# Mutating a nanobody against Asuc_0343

A tryptophan on a helix stood out in the nanobody's site on the target, the UPF0225 protein Asuc_0343 from Actinobacillus succinogenes. Every structure and outcome described here was computed, and none was measured at the bench.

Target sequence: MTALCPCQSGLDYADCCEPFHSFKTCPQTAEQLMRSRYCAYVLKNIDYVIQTTVPGQQAQLDKTLLQDWANDTSWTGLQIVRHQPAVSKIHSKVEFNAFFKVNDEKQTHNENSLFVKIDGRWYFVDSTVELPNQKHPCLCGSGKKFKHCCGAYL

Starting nanobody: QLQLVESGGGLVQAGGSLRLSCTASGSTYAMGWFRQGPGKEREFVAYINVLSGNTYYADSVKGRFTISRDNAKNTLYLQMNSLKSEDTAVYYCAANGNPLAFILVWGKGTRVTVSS

In silico complex, binder last:
């Protein structure tokens, strides 16, 4: 008997996020990626969170602090609000609510996240941090100017 | 973008105390202090989980430094006691602004100089 996937898909973990977390396959949509990253946080799988962050931002992650954060956080649910699968050929947006608790009080984190496809794989882009200047190369590594790539959708 | 502003640095005698502050412009979830001494790489000092209240310290500062936070003011503090010359560094506040993405935003830093 297998447990339901924490990502709230209604599928068993073995049939939902486990193949992604084991790197047997990769998410085919930004929504699958977002669910699998949420699931990784629930399961404290920080390597997956790092590996699915856009390459230009991965060096800015501290694995130890991220692991401590994941271990200390109690996530209690996920709700997809809206999925825009193709805001461009390589960009997608997913709006979601993630639920967690602080001192037994429910908290809601709402986010409309940008995802970019690089070499057939989807990656998360963090817009809460300093971003490249508009005319500088995009953080996704495409070689395009930021304003004509990820920046257009942030 | 999340922005962090540090204050409270200065010159202090060895054995003395100093309190650093860091005010955040928006929601934070994990906050901490890092420091970079002369000719050294930036190193971890202390961390607080805003949600749980859990704290963690580098071994070099345990028992001397205390991290705390005023949630109403969205302000992080570092109380530094029994200061040593090796604590001389630029101290940086860091925080994440997204609880499901863990890239730290950094302040500009505040200088602490401990003289003998």
């Amino acid at each position: 008997m297998t447990a339901l996937c924490p990502c709230q898909s209604g599928l068993d973990y073995a049939d939902c996020c486990e193949p992604f977390h084991s790197f047997k396959t990769c998410p085919q949509t930004a929504e699958q990626l977002m669910r699998s990253r949420y699931c990784a946080y629930v399961l404290k799988n920080i390597d997956y969170v790092i590996q699915t962050t856009v390459p230009g931002q991965q060096a800015q992650l501290d694995k130890t602090l991220l692991q401590d954060w994941a271990n200390d956080t109690s996530w209690t649910g996920l709700q997809i609000v809206r999925h825009q699968p193709a805001v461009s050929k390589i960009h997608s947006k997913v709006e979601f609510n993630a639920f967690f608790k602080v001192n037994d009080e429910k908290q809601t984190h709402n986010e409309n996240s940008l995802f970019v496809k690089i070499d057939g794989r989807w990656y998360f882009v963090d817009s809460t941090v300093e971003l490249p200047n508009q005319k500088h190369p995009c953080l996704c590594g495409s070689g395009k100017k930021f304003k004509h790539c990820c920046g257009a959708y942030l | 973008q999340l922005q962090l502003v540090e204050s409270g640095g200065g010159l202090v005698q060895a054995g003395g105390s100093l309190r650093l502050s860091c005010t955040a412009s928006g929601s934070t979830y994990a906050m901490g202090w890092f420091r970079q001494g002369p000719g050294k790489e930036r190193e971890f000092v202390a961390y607080i989980n805003v949600l749980s209240g859990n704290t963690y310290y580098a071994d070099s500062v345990k028992g001397r430094f205390t991290i705390s936070r005023d949630n109403a003011k969205n302000t992080l503090y570092l109380q530094m006691n029994s200061l040593k010359s090796e604590d001389t560094a630029v101290y940086y506040c860091a925080a994440n602004g997204n609880p499901l993405a863990f890239i730290l935003v950094w302040g500009k830093g505040t200088r602490v100089t401990v003289s003998s």

Numbering runs sequentially along each chain and follows no antibody scheme. The tryptophan, target W69, met binder Y29, N49, P99 and F102, the last two in the third binding loop, CDR3. Each mutant was built from and compared with the reference, the best design up to that point.

## 1. Y to V at position 47

Changing Y to V at position 47, at the edge of CDR2, made the modelled interface deteriorate. Valine kept tyrosine's contact with target L65 and added D68, but binder L51 and P99 lost target F100 and W75, respectively. The smaller side chain may have let the binder settle differently.

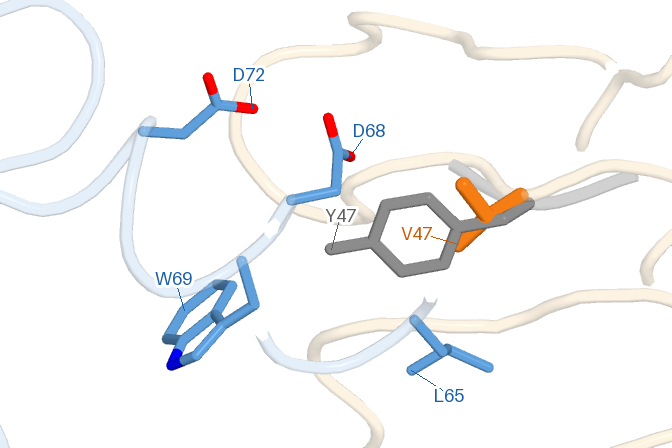
Y to V at position 47, with the old side chain gray, the new one orange, and target L65, D68, W69 and D72 blue. Here and below, any dashes link polar atoms that lie close in one sampled model; the description keeps to bonds found in a majority of the models.

## 2. A to G at position 101

With A to G at position 101, in CDR3, the modelled interface improved slightly, and this mutant became the reference. Alanine had rested against target F124 and D126, whereas glycine only grazed these and R37, Y41 and L61. Removing the methyl group possibly eased a tight turn.

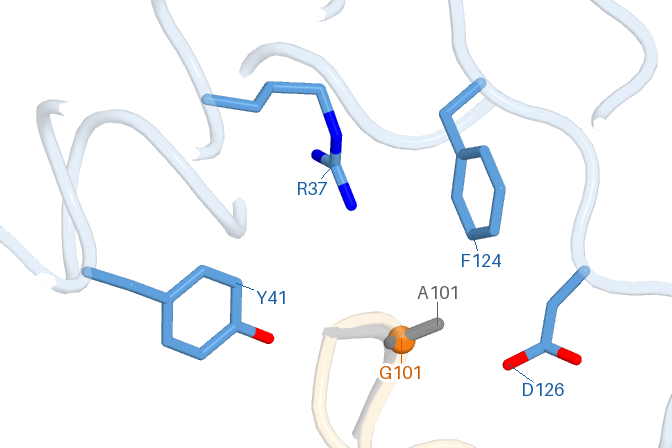
A to G at position 101, beside target R37, Y41, F124 and D126.

## 3. P to F at position 99

The mutation P to F at position 99 worsened the modelled interface. Phenylalanine retained packing with target W69, W75 and H109 and reached A98 and F100, but the backbone hydrogen bond to W69 disappeared. Proline's constrained backbone probably mattered more than the extra surface.

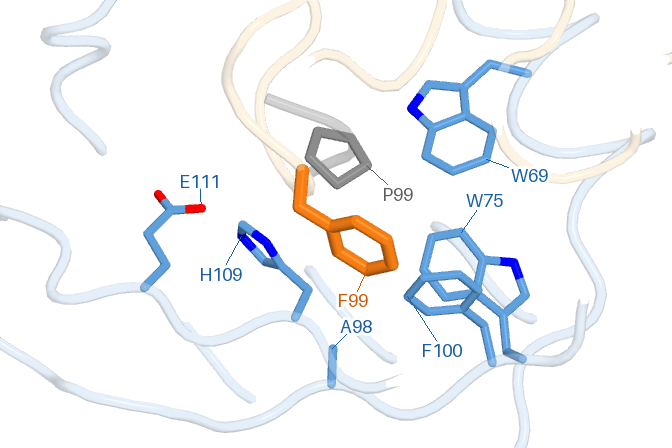
P to F at position 99, among target W69, W75, A98, F100 and H109.

## 4. F to W at position 102

After F to W at position 102, the modelled interface deteriorated. Both rings lay against target L65, L66 and W69, a hydrophobic helix face, and tryptophan also touched Y41. The larger ring may have fitted this patch less comfortably.

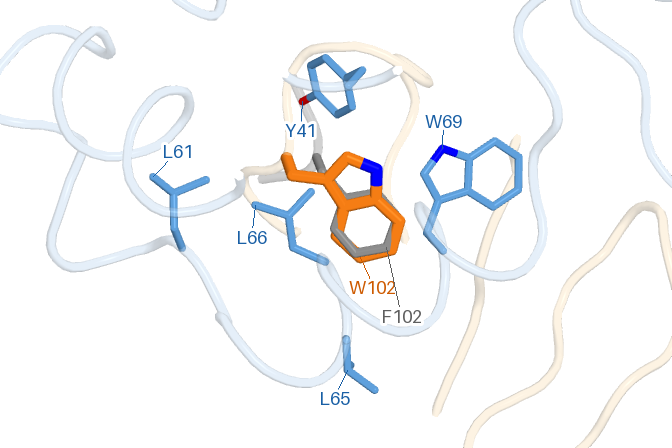
F to W at position 102, with target Y41, L65, L66 and W69.

## 5. G to Q at position 97

Mutating G to Q at position 97, early in CDR3, gave a poorer modelled interface. Neither residue touched the target steadily, so direct contacts did not explain the result. The loop may have needed backbone angles that glycine adopts more easily.

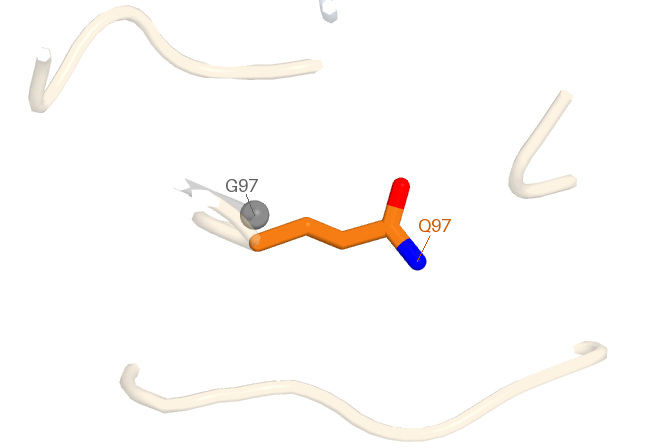
G to Q at position 97, with no target residue close enough to draw.

## 6. N to A at position 96

The mutation N to A at position 96 improved the modelled interface and joined G101 in the reference. Neither side chain made a lasting target contact, but binder F44 gained packing with target L65, and binder L51 with target W69. The benefit was presumably indirect, through the shape of the CDR3 base.

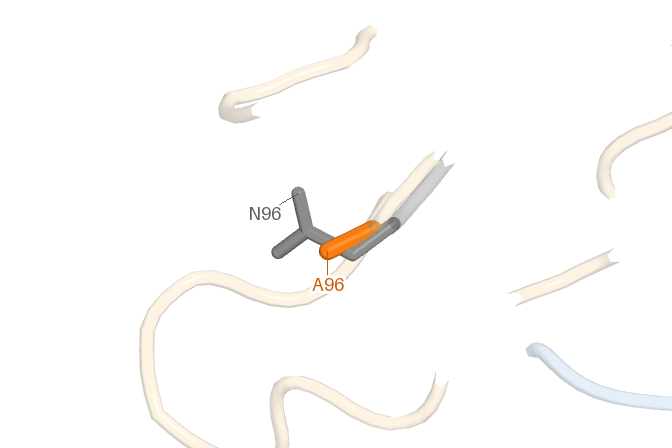
N to A at position 96, with no target residue near enough to show.

## 7. I to F at position 103

With I to F at position 103, the modelled interface deteriorated sharply. Isoleucine had nestled among target Q57, Q60, L61, D126 and V129. Phenylalanine merely brushed L65 and T128, and the nanobody shifted on the target, suggesting that the rigid ring could not fit the same space.

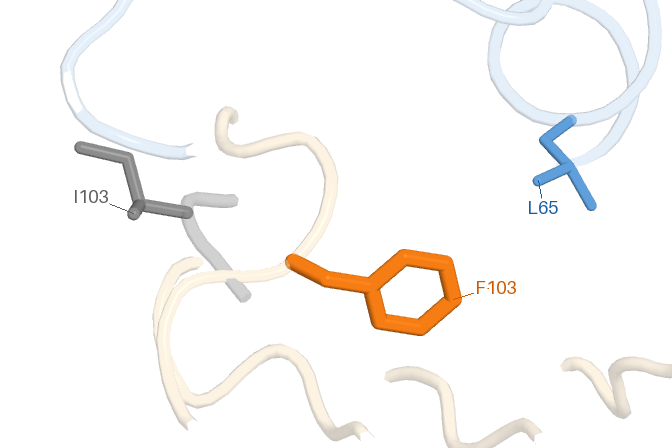
I to F at position 103, near target L65, with the old binder laid onto the new pose.

## 8. F to Y at position 102

Changing F to Y at position 102 left the modelled interface much worse. The ring still met target L65, L66 and W69, although binder F44 and L51 lost their contacts with that helix. The added hydroxyl may have been costly to bury on a hydrophobic surface.

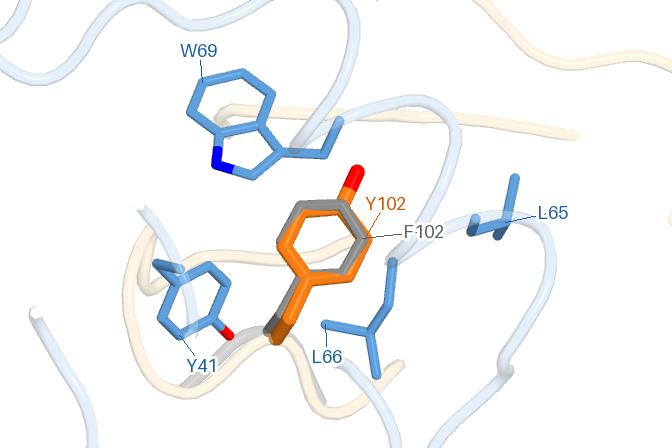
F to Y at position 102, against target Y41, L65, L66 and W69.

## 9. I to L at position 103

After I to L at position 103, the modelled interface was essentially unchanged, and the reference kept isoleucine. Leucine preserved the same target neighbours and added T53, while contacts elsewhere were both gained and lost. An aliphatic side chain of equal size was apparently tolerated.

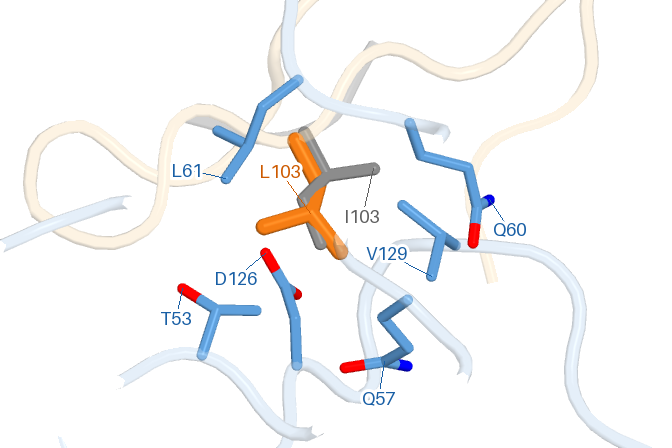
I to L at position 103, among target T53, Q57, Q60, L61, D126 and V129.

## 10. G to F at position 101

Mutating G to F at position 101 caused a large deterioration in the modelled interface. Where glycine had made only glancing contact, phenylalanine pressed against target R37, Y41, V49 and F124, with a backbone hydrogen bond to Y41. Binder L51 lost target W69 and F100, so accommodating the ring probably disturbed the wider fit.

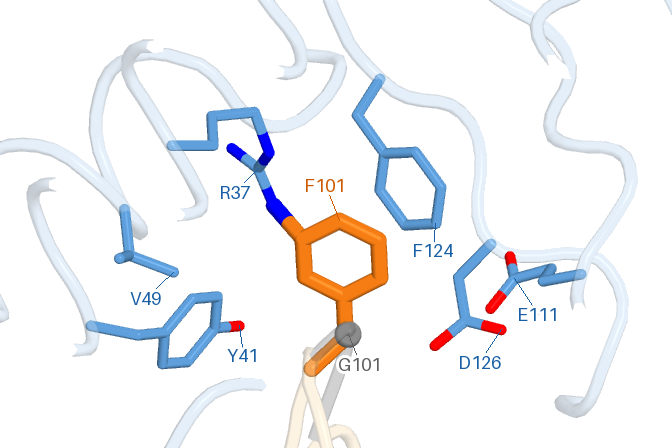
G to F at position 101, with target R37, Y41, V49 and F124.

## 11. G to A at position 101

The reversal, G to A at position 101, made the modelled interface deteriorate. Alanine touched target F124 and formed a backbone hydrogen bond to Y41, but binder F34 and F44 lost target L65. In agreement with mutant 2, even a methyl group seemed unwelcome here.

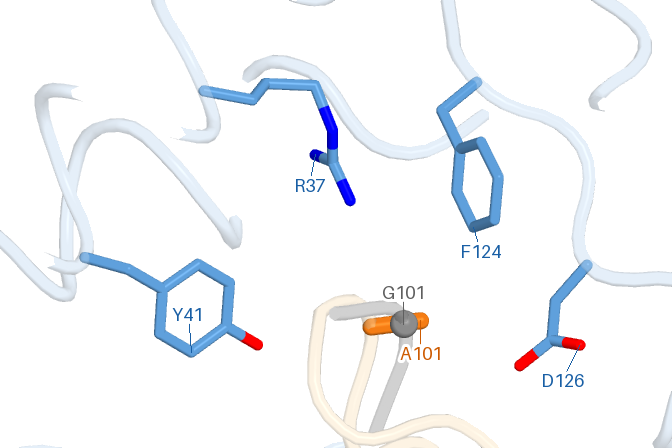
G to A at position 101, near target R37, Y41, F124 and D126.

## 12. G to W at position 101

With G to W at position 101, the modelled interface worsened greatly. Tryptophan contacted target M34, R37, V49 and F124 and hydrogen-bonded to E111, while binder L51 lost target W69 and binder N98 lost target T128. New local contacts again appeared to come at the expense of the overall fit.

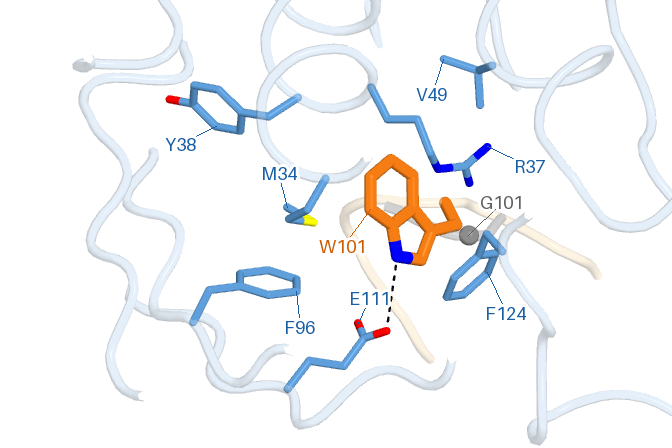
G to W at position 101, among target M34, R37, V49, E111 and F124.

## 13. P to H at position 99

Changing P to H at position 99 made the modelled interface deteriorate severely. Proline had sat against target W69, W75 and H109, but the mutant could not be placed reliably, so its contacts were uncertain. As with phenylalanine, losing proline may have loosened the loop.

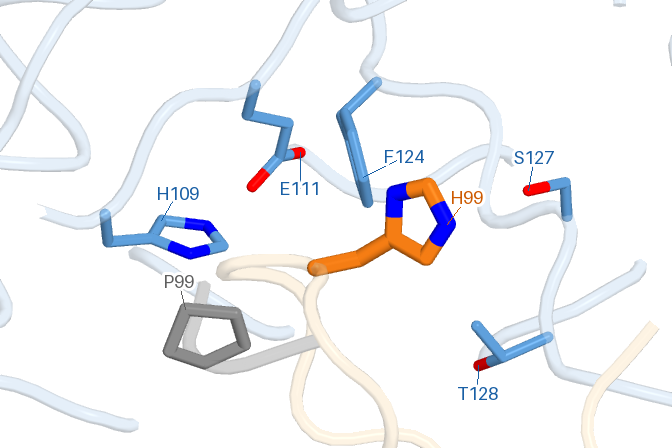
P to H at position 99, with target H109, E111 and F124 and the old binder laid onto the new pose.

## 14. F to I at position 102

The mutation F to I at position 102 produced a far poorer modelled interface. Isoleucine kept target L66 and W69 and reached Y41, but no longer touched L65. Together with the tryptophan and tyrosine mutants, this suggested a preference for a flat, nonpolar ring of phenylalanine's size.

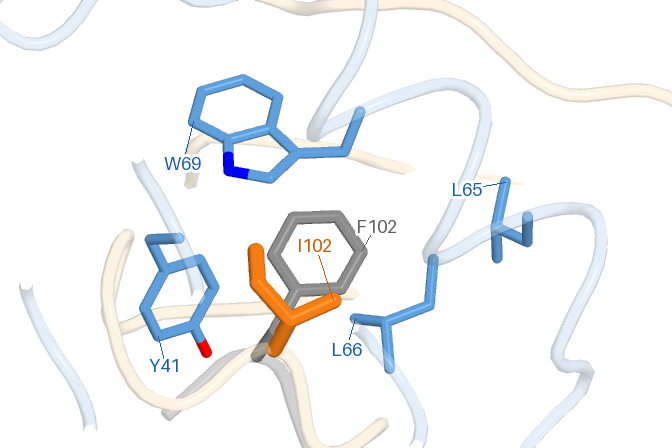
F to I at position 102, beside target Y41, L65, L66 and W69.

## 15. Y to F at position 29

After Y to F at position 29, in CDR1, the modelled interface deteriorated a little. Either ring leaned on target W69, and the hydroxyl had shown no hydrogen bond to the target. Contacts shifted elsewhere but offered no clear explanation.

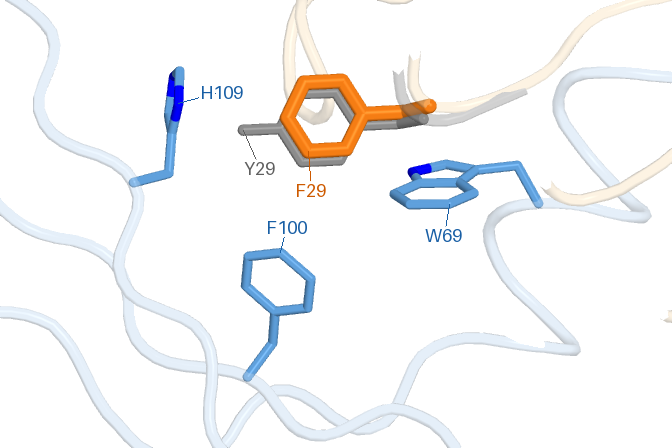
Y to F at position 29, with target W69, F100 and H109.

## 16. I to G at position 103

Mutating I to G at position 103 improved the modelled interface, and the mutation was kept. Isoleucine's packing gave way to a backbone hydrogen bond with target D126. Binder L104 gained a backbone-to-backbone hydrogen bond with target Q60, which also bonded to binder W106. Without the side chain, the loop could probably approach closely enough to use its polar backbone.

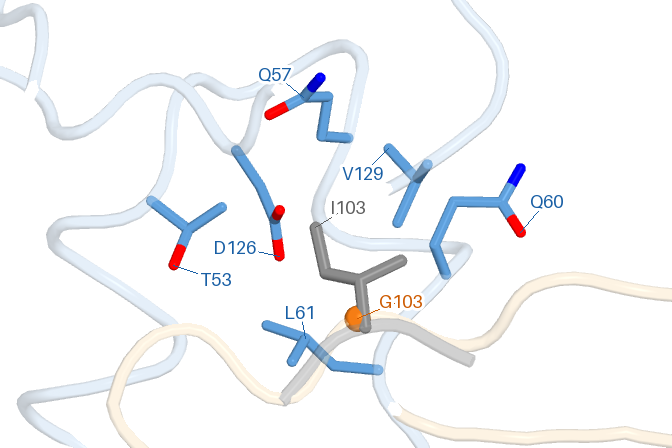
I to G at position 103, among target Q57, Q60, L61, D126 and V129.

## The final design and what the predictions favor

The best design combined N to A at position 96, A to G at position 101 and I to G at position 103. Its interface was predicted confidently and was far better in the model than the starting one.

Final nanobody: QLQLVESGGGLVQAGGSLRLSCTASGSTYAMGWFRQGPGKEREFVAYINVLSGNTYYADSVKGRFTISRDNAKNTLYLQMNSLKSEDTAVYYCAAAGNPLGFGLVWGKGTRVTVSS

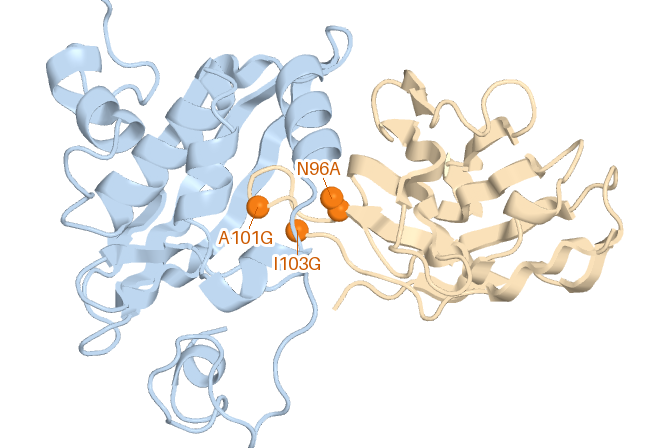
The whole final complex, with the target pale blue, the binder pale orange and side chains that differ from the start as orange spheres.

CDR3 carried much of the modelled interface. Binder N98 hydrogen-bonded to target E111, while binder L100 lay against target Y41, W75 and F96 and made backbone hydrogen bonds to R37 and Y41. Neither position was mutated, so their preferences remain untested.

The predictions favor covering the target's L65 to W69 helix face with aromatic rings: phenylalanine at binder position 102, tyrosine at 47 and, marginally, tyrosine at 29. They also favor a compact CDR3, with alanine at 96, proline at 99 and glycine at 97, 101 and 103, whose backbone can reach the target's polar groups. They weigh against any side chain at 101, a phenyl ring at 103, and replacing P99 or F102, even when the replacement touches more of the target.